The target is a DUF2442 domain-containing protein from Bacteroidota.

Target sequence (residues cited without a prefix): MNTLKNKKTDIRAKDPIDILVFEKGLRIKKVIIDKELDLIGVILNNGKILESKISHYPKLKNAPEQELEKWQLISKGIGITWENLDEDLSVKGFIHTVAINEMLEHLQSSTNLGRATV

Starting antibody Fv (heavy chain H: and light chain L:, each numbered sequentially): VH: QVQLQQSGPRLVRPSQTLSLTCAISGDSISNDFVQWSWIRQSPSRGLEWLGRTLYASEWTNDYAVSVKSRITVNPDTSRNQFTLQLNSVTPEDTALYYCARFEYGSRPQEEDIVYWGQGTLVTVSS VL: QSALTQPASVSGSPGQSITISCTGTSSDKGEIILVSWYQQHPDKAPKVLLYEVSKRPSGVSSRFSGSKSGNTASLTISGLQAEDQADYHCSSLSKDKGTVFGGGTKLTVL

Here is the predicted structure of the unmutated complex.
Amino acid sequence: MNTLKNKKTDIRAKDPIDILVFEKGLRIKKVIIDKELDLIGVILNNGKILESKISHYPKLKNAPEQELEKWQLISKGIGITWENLDEDLSVKGFIHTVAINEMLEHLQSSTNLGRATV
Amino acid sequence: QVQLQQSGPRLVRPSQTLSLTCAISGDSISNDFVQWSWIRQSPSRGLEWLGRTLYASEWTNDYAVSVKSRITVNPDTSRNQFTLQLNSVTPEDTALYYCARFEYGSRPQEEDIVYWGQGTLVTVSS
Amino acid sequence: QSALTQPASVSGSPGQSITISCTGTSSDKGEIILVSWYQQHPDKAPKVLLYEVSKRPSGVSSRFSGSKSGNTASLTISGLQAEDQADYHCSSLSKDKGTVFGGGTKLTVL
Repeated sequence: MNTLKNKKTDIRAKDPIDILVFEKGLRIKKVIIDKELDLIGVILNNGKILESKISHYPKLKNAPEQELEKWQLISKGIGITWENLDEDLSVKGFIHTVAINEMLEHLQSSTNLGRATV
Repeated sequence: QVQLQQSGPRLVRPSQTLSLTCAISGDSISNDFVQWSWIRQSPSRGLEWLGRTLYASEWTNDYAVSVKSRITVNPDTSRNQFTLQLNSVTPEDTALYYCARFEYGSRPQEEDIVYWGQGTLVTVSS
Repeated sequence: QSALTQPASVSGSPGQSITISCTGTSSDKGEIILVSWYQQHPDKAPKVLLYEVSKRPSGVSSRFSGSKSGNTASLTISGLQAEDQADYHCSSLSKDKGTVFGGGTKLTVL
């Protein structure tokens, strides 16, 4: 949970993710696990899908798939819990991680990695 | 028992708007996180998801890219029904149209639940 | 055409096993997630056979099984029966395209 990292922006402007979660009611409806693909995904209550890598989450990355499949929703999708792994993920934290990783991938593909093939 | 009853015209002329209605019994259209969808089927295209509406604090819609510029799906909470409007139809829109209720299971051991309407064959022809 | 590729037809004799494939058309791996399979008899709406790749709803025979490897999902029908003669459709939830269906497969029981 990373609500503290947004404290500075809350002084004068609302965090857009807080608006989605706490004003618009964005929630997790279903979790998708595929360890072969290193995939953890969520289907949100607005039907959108967000995807990340299991390996981005330290307490999940070494867990067997059968333990990863034991997820449960907290507070009707405010978060996900794995009791067996002592790990919780909030919908806000998941969105934040996905957005940062997608931006990093974009920046890396528009630099030397993309240039090496042309 | 949830039932979806479809109604609407079977013949629509090109350039007009196709309008279909799906009436819901045994459930509320405002049920949280339920997807109220339209799907069509033709010999040349097979099954094609068109779009859906869903309630989660507010109504949101999602539409297939192929029809996004022409489609609207509207909930009607007072009549417990939802509608499909597809504008500017052509003969390529001739199909068997289904409404459907799609609900994901909320835990790994809960099954997904899908109910279909009876289907409405719509012909778009001069 | 369809975003998922299925064979147009398959056939088998009673008692045999058959497999129907469903392949995503994207060059990217992982385009298909939450694969479902539907059975459709003539003049009837589709009926769900499998969801989430391999899970069976209540009332669906254990003769129907599913799997997925890479960008291909498979439906296997074992102990083929005359009643299995129908059209079979796959669907997937795609991050970029929403819900997509395969073109359908006509199963003929010989």

All structures and binding effects described here are computed predictions, not experimental findings.

## Variant 1: H:R107S

Once H:R107S is made, the binder is predicted to grip the target more tightly than the starting design does. Arginine and serine alike only graze Trp71 from this CDR-H3 position, so the contacts do not explain the gain. This variant becomes the parent.

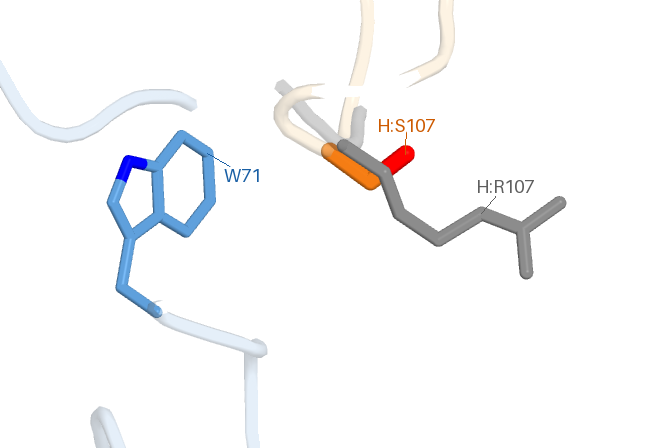
H:R107S beside Trp71, with the old side chain gray, the new one orange and the target blue. Each close-up shows one of several predicted models, with close polar atoms joined by dashes; the text counts only contacts that most of the models share.

## Variant 2: H:Y104M

In terms of predicted binding, H:Y104M leaves the binder on par with the parent. Both residues lie against Lys29, Lys30 and Ile43, and methionine adds a backbone hydrogen bond to Lys29. A flexible nonpolar chain can apparently stand in for the ring. The parent keeps tyrosine.

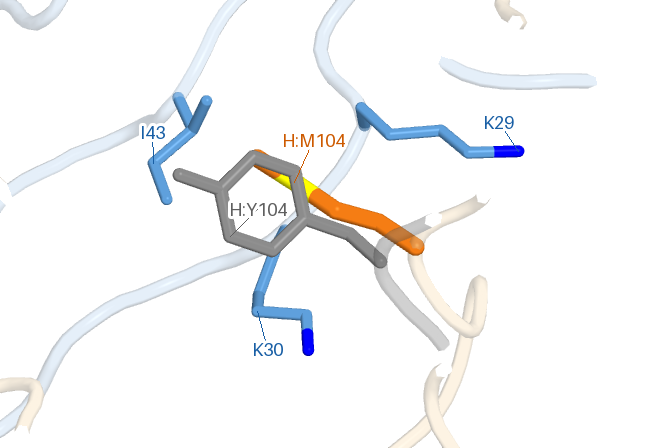
H:Y104M with Lys29, Lys30 and Ile43.

## Variant 3: H:L54H and L:K29I

The variant pairing H:L54H with L:K29I is expected to bind far less tightly than the parent. Beforehand, H:Leu54 in CDR-H2 rests on Asn46 and L:Lys29 in CDR-L1 on Leu37. The mutant cannot be placed reliably on the target, so its contacts are unknown and neither mutation can be singled out. Both are dropped.

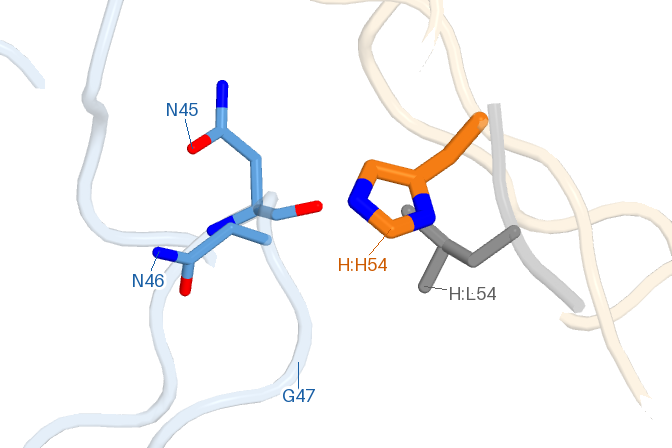
H:L54H near Asn45, Asn46 and Gly47.

## Variant 4: H:D112W

Checked in silico, H:D112W looks like a downgrade. H:Asp112 in CDR-H3 forms a salt bridge with Lys30, whereas tryptophan finds no stable partner. Elsewhere, L:Lys95 gains a salt bridge to Glu51, but L:Glu31 brings a like charge near that glutamate. Losing the Lys30 pairing is the likely cost, and aspartate stays.

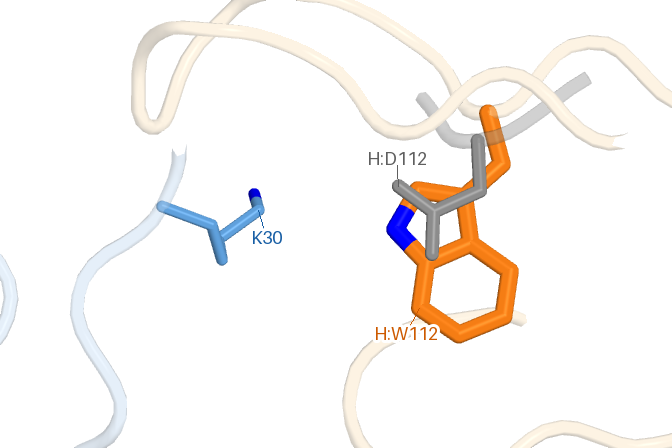
H:D112W with Lys30.

## Variant 5: H:L54Q and H:Y104Q

With H:L54Q and H:Y104Q in place, modelled binding is weaker than the parent's. H:Gln54 retains leucine's contact with Asn46 and adds hydrogen bonds to the backbone of Asn45 and Gly47. H:Gln104 keeps Ile43 but gives up Lys29 and Lys30. The binder shifts, and H:Phe33 gains a backbone hydrogen bond to Lys29. The new polar contacts may not repay the lost packing, though the mutations' effects cannot be separated. Neither is kept.

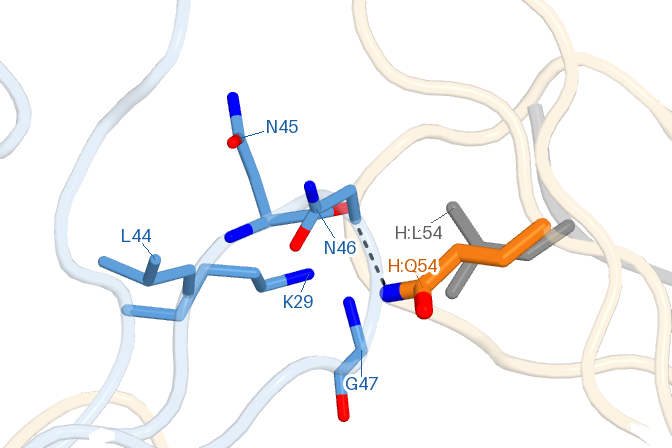
H:L54Q with Lys29 and the stretch from Leu44 to Gly47.

## Variant 6: L:G30V

Next to the parent, the L:G30V variant is predicted to bind better. Glycine in CDR-L1 hardly reaches Glu51, while valine settles against Leu39, Ile49 and Glu51. Nearby, L:Lys29 picks up Leu39 and L:Ile33 meets Ile32 and Asp34, although L:Lys95 loses its salt bridge to Glu102. The branched side chain probably helps bury a nonpolar patch that glycine leaves uncovered. This is the new parent.

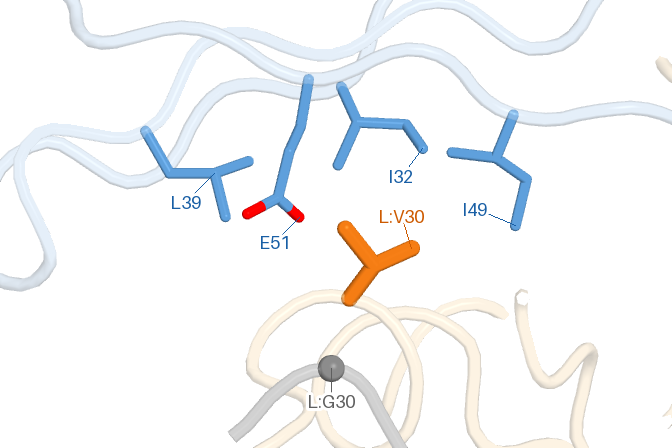
L:G30V with Ile32, Leu39, Ile49 and Glu51, the old binder overlaid on the new pose.

## Variant 7: L:K95R

Once L:K95R is made, the binder is expected to hold the target about as tightly as the parent does. Lysine in CDR-L3 touches Ile49 and pairs with Glu51. Arginine loses the Ile49 contact but bridges to both Glu51 and Glu102, which seems an even trade. The parent is unchanged.

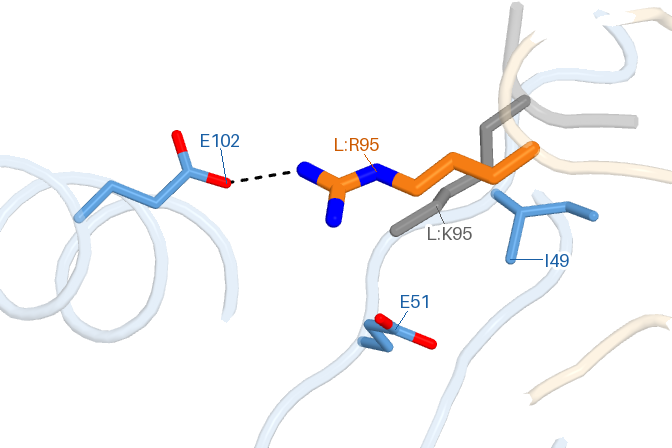
L:K95R with Ile49, Glu51 and Glu102.

## Variant 8: H:R52S

For computed binding, H:R52S makes the binder inferior to the parent. H:Arg52 in CDR-H2 donates a hydrogen bond to the backbone of Asn46. Serine, presumably too short to reach, makes no lasting contact, and H:Phe33 also slips off Asn45. Arginine is retained.

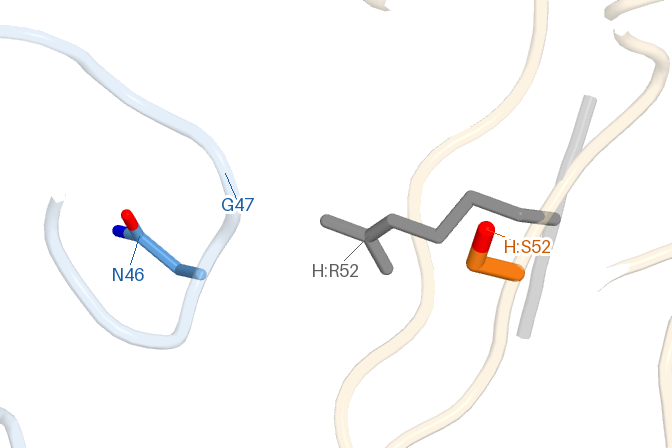
H:R52S near Asn46 and Gly47.

## Variant 9: H:E103W and L:K95Y

Taken together, H:E103W and L:K95Y are predicted to make binding much looser than the parent's. In the parent, H:Glu103 only brushes Lys29, while L:Lys95 engages Ile49 and Glu51. Both mutations replace a charge with a bulky ring, but no trustworthy bound structure emerges to show which matters. Neither is carried forward.

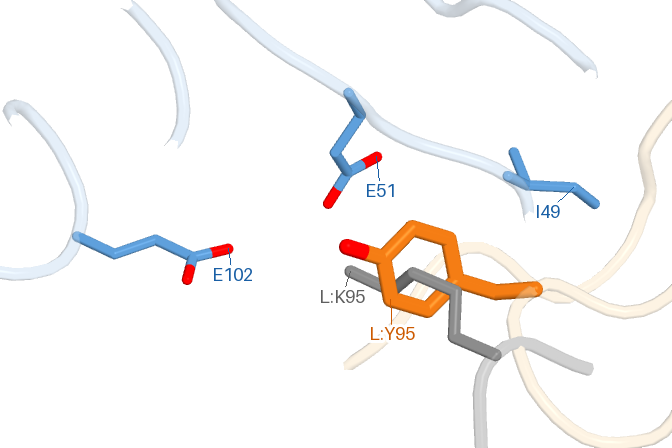
L:K95Y with Ile49, Glu51 and Glu102.

## Variant 10: H:E58Q

Checked computationally, H:E58Q looks like a wash. H:Glu58 in CDR-H2 forms a salt bridge with Lys24, which neutral glutamine scarcely touches. This ion pair seems to contribute little, as is common when water competes well for both charges. The parent keeps glutamate.

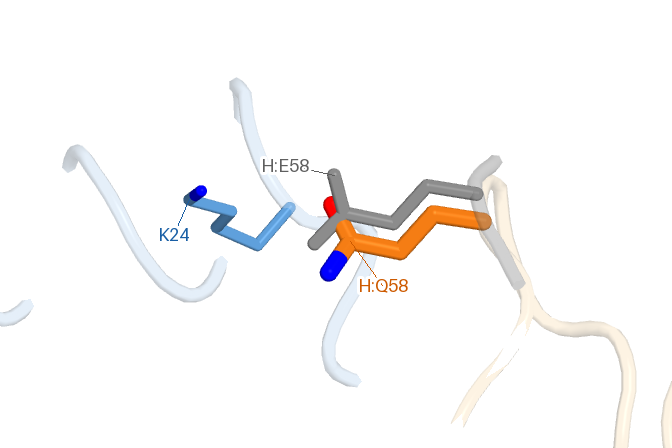
H:E58Q with Lys24.

## Variant 11: L:L34D

With L:L34D in place, predicted binding is far weaker than the parent's. L:Leu34 in CDR-L1 covers Ile32 and Ile43 on the target's strands. Aspartate still touches Ile32 and gains a salt bridge to Lys30, but loses Ile43. L:Val30 also leaves Ile49 and Glu51, and L:Glu31 approaches the like-charged Glu51. A carboxylate is probably too costly to bury against this nonpolar surface, even with a partner. Leucine stays.

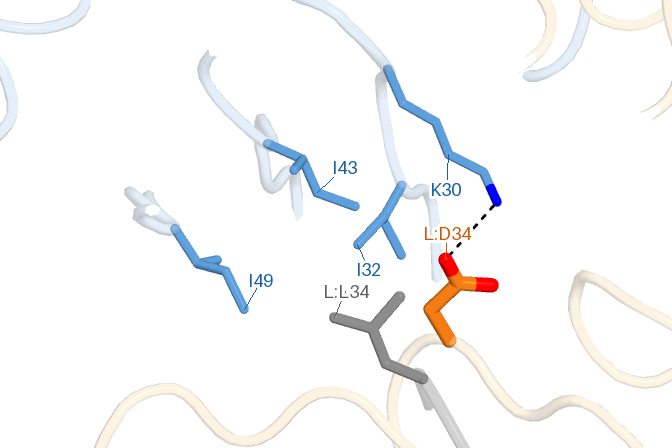
L:L34D with Lys30, Ile32, Ile43 and Ile49.

## Variant 12: H:P108F and L:K95F

Next to the parent, the variant with H:P108F and L:K95F binds worse in the model. H:Pro108 sits against Trp71, whereas phenylalanine lies on Glu69 and Lys70 and makes a main-chain hydrogen bond with Trp71. L:Phe95 trades Ile49 and the Glu51 salt bridge for Thr117. New contacts from H:Asp32 to Lys29 and from H:Ser106 to Leu73 apparently fail to compensate. Either mutation could be responsible, and both are dropped.

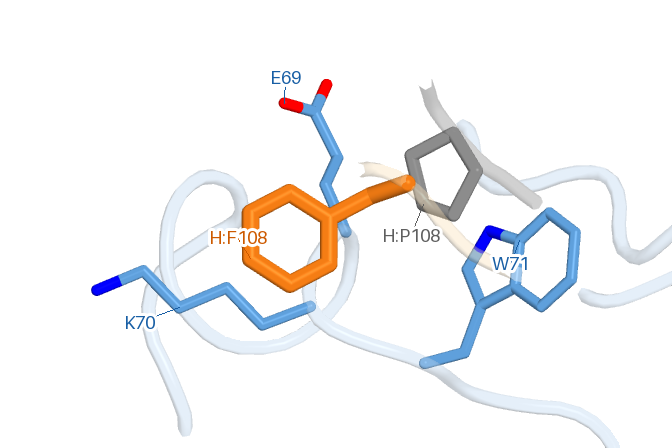
H:P108F with Glu69, Lys70 and Trp71.

## Variant 13: H:Y104F and H:D112E

Once H:Y104F and H:D112E are made, the binder is expected to grip more loosely than the parent. The ring still meets Lys29, Lys30 and Ile43, and the acid still pairs with Lys30, so these contacts do not explain the decline. Elsewhere, H:Phe33 loses Asn45 and L:Val30 loses Glu51, perhaps reflecting an adjustment to the longer acid or the missing hydroxyl. The parent stands.

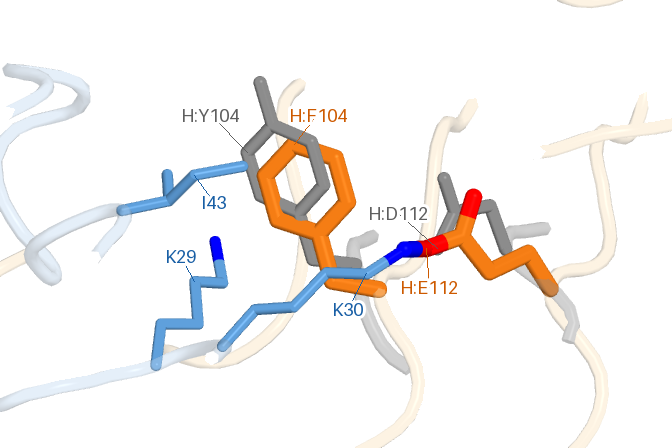
H:Y104F and H:D112E with Lys29, Lys30 and Ile43.

## Variant 14: H:F33G and H:S106T

In terms of predicted binding, H:F33G and H:S106T make the binder superior to the parent. H:Phe33 in CDR-H1 leans on Asn45, while glycine only skims Asn45 and Lys29. In CDR-H3, threonine packs against Lys29, which serine barely reaches. H:Asp32 gains a salt bridge and a backbone hydrogen bond to Lys29, plus a hydrogen bond to Asn45, although some packing is lost, including that of H:Tyr104 on Lys29. Removing the ring may let H:Asp32 approach, but neither mutation is tested alone. Both are kept.

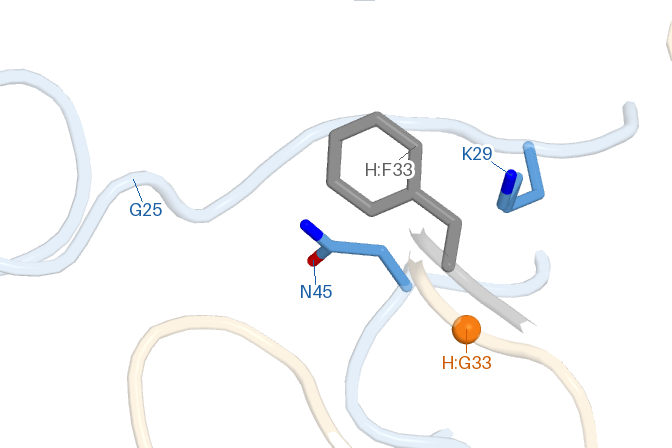
H:F33G with Gly25, Lys29 and Asn45.

## What the target wants

The best design carries H:F33G, H:S106T, H:R107S and L:G30V, and is predicted to bind far better than the start, with a confidently modelled interface.

Its sequence: VH: QVQLQQSGPRLVRPSQTLSLTCAISGDSISNDGVQWSWIRQSPSRGLEWLGRTLYASEWTNDYAVSVKSRITVNPDTSRNQFTLQLNSVTPEDTALYYCARFEYGTSPQEEDIVYWGQGTLVTVSS VL: QSALTQPASVSGSPGQSITISCTGTSSDKVEIILVSWYQQHPDKAPKVLLYEVSKRPSGVSSRFSGSKSGNTASLTISGLQAEDQADYHCSSLSKDKGTVFGGGTKLTVL

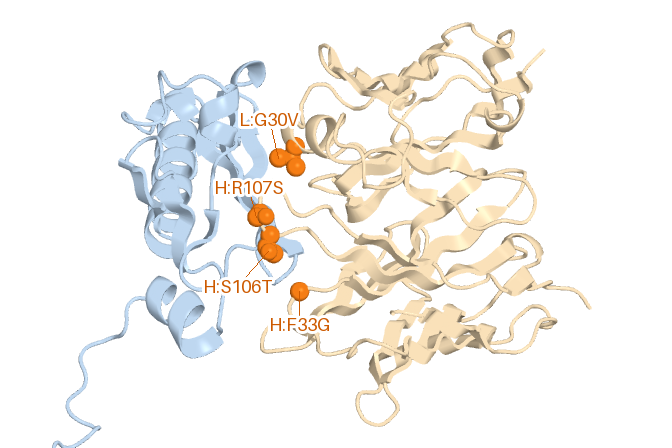
The final complex, with the target pale blue, the binder pale orange and side chains that differ from the start as orange spheres.

The predictions favor nonpolar side chains over the patch formed by Ile32, Leu39, Ile43 and Ile49. L:Val30 and L:Leu34 have the clearest support, with L:Ile33 and L:Leu93 packing alongside. At H:104, tyrosine or methionine suits the surface of Lys30 and Ile43, while H:Pro108 rests on Trp71.

Around this patch, they favor complementary charges: H:Asp112 and L:Glu52 for Lys30, H:Asp32 for Lys29, L:Lys68 for Asp34, and lysine or arginine at L:95 for Glu51. The charge at H:58 seems dispensable. They also prefer serine to arginine at H:107, and glycine at H:33 together with threonine at H:106. Arginine beats serine at H:52, although its hydrogen bond is not among the final contacts.

They disfavor an acid at L:34, tryptophan at H:112, and the tested pairs that put an aromatic ring at L:95 or a polar residue at H:54. Even conservative substitutions can cost predicted affinity when combined, and an added salt bridge or hydrogen bond appears a poor exchange for established nonpolar packing.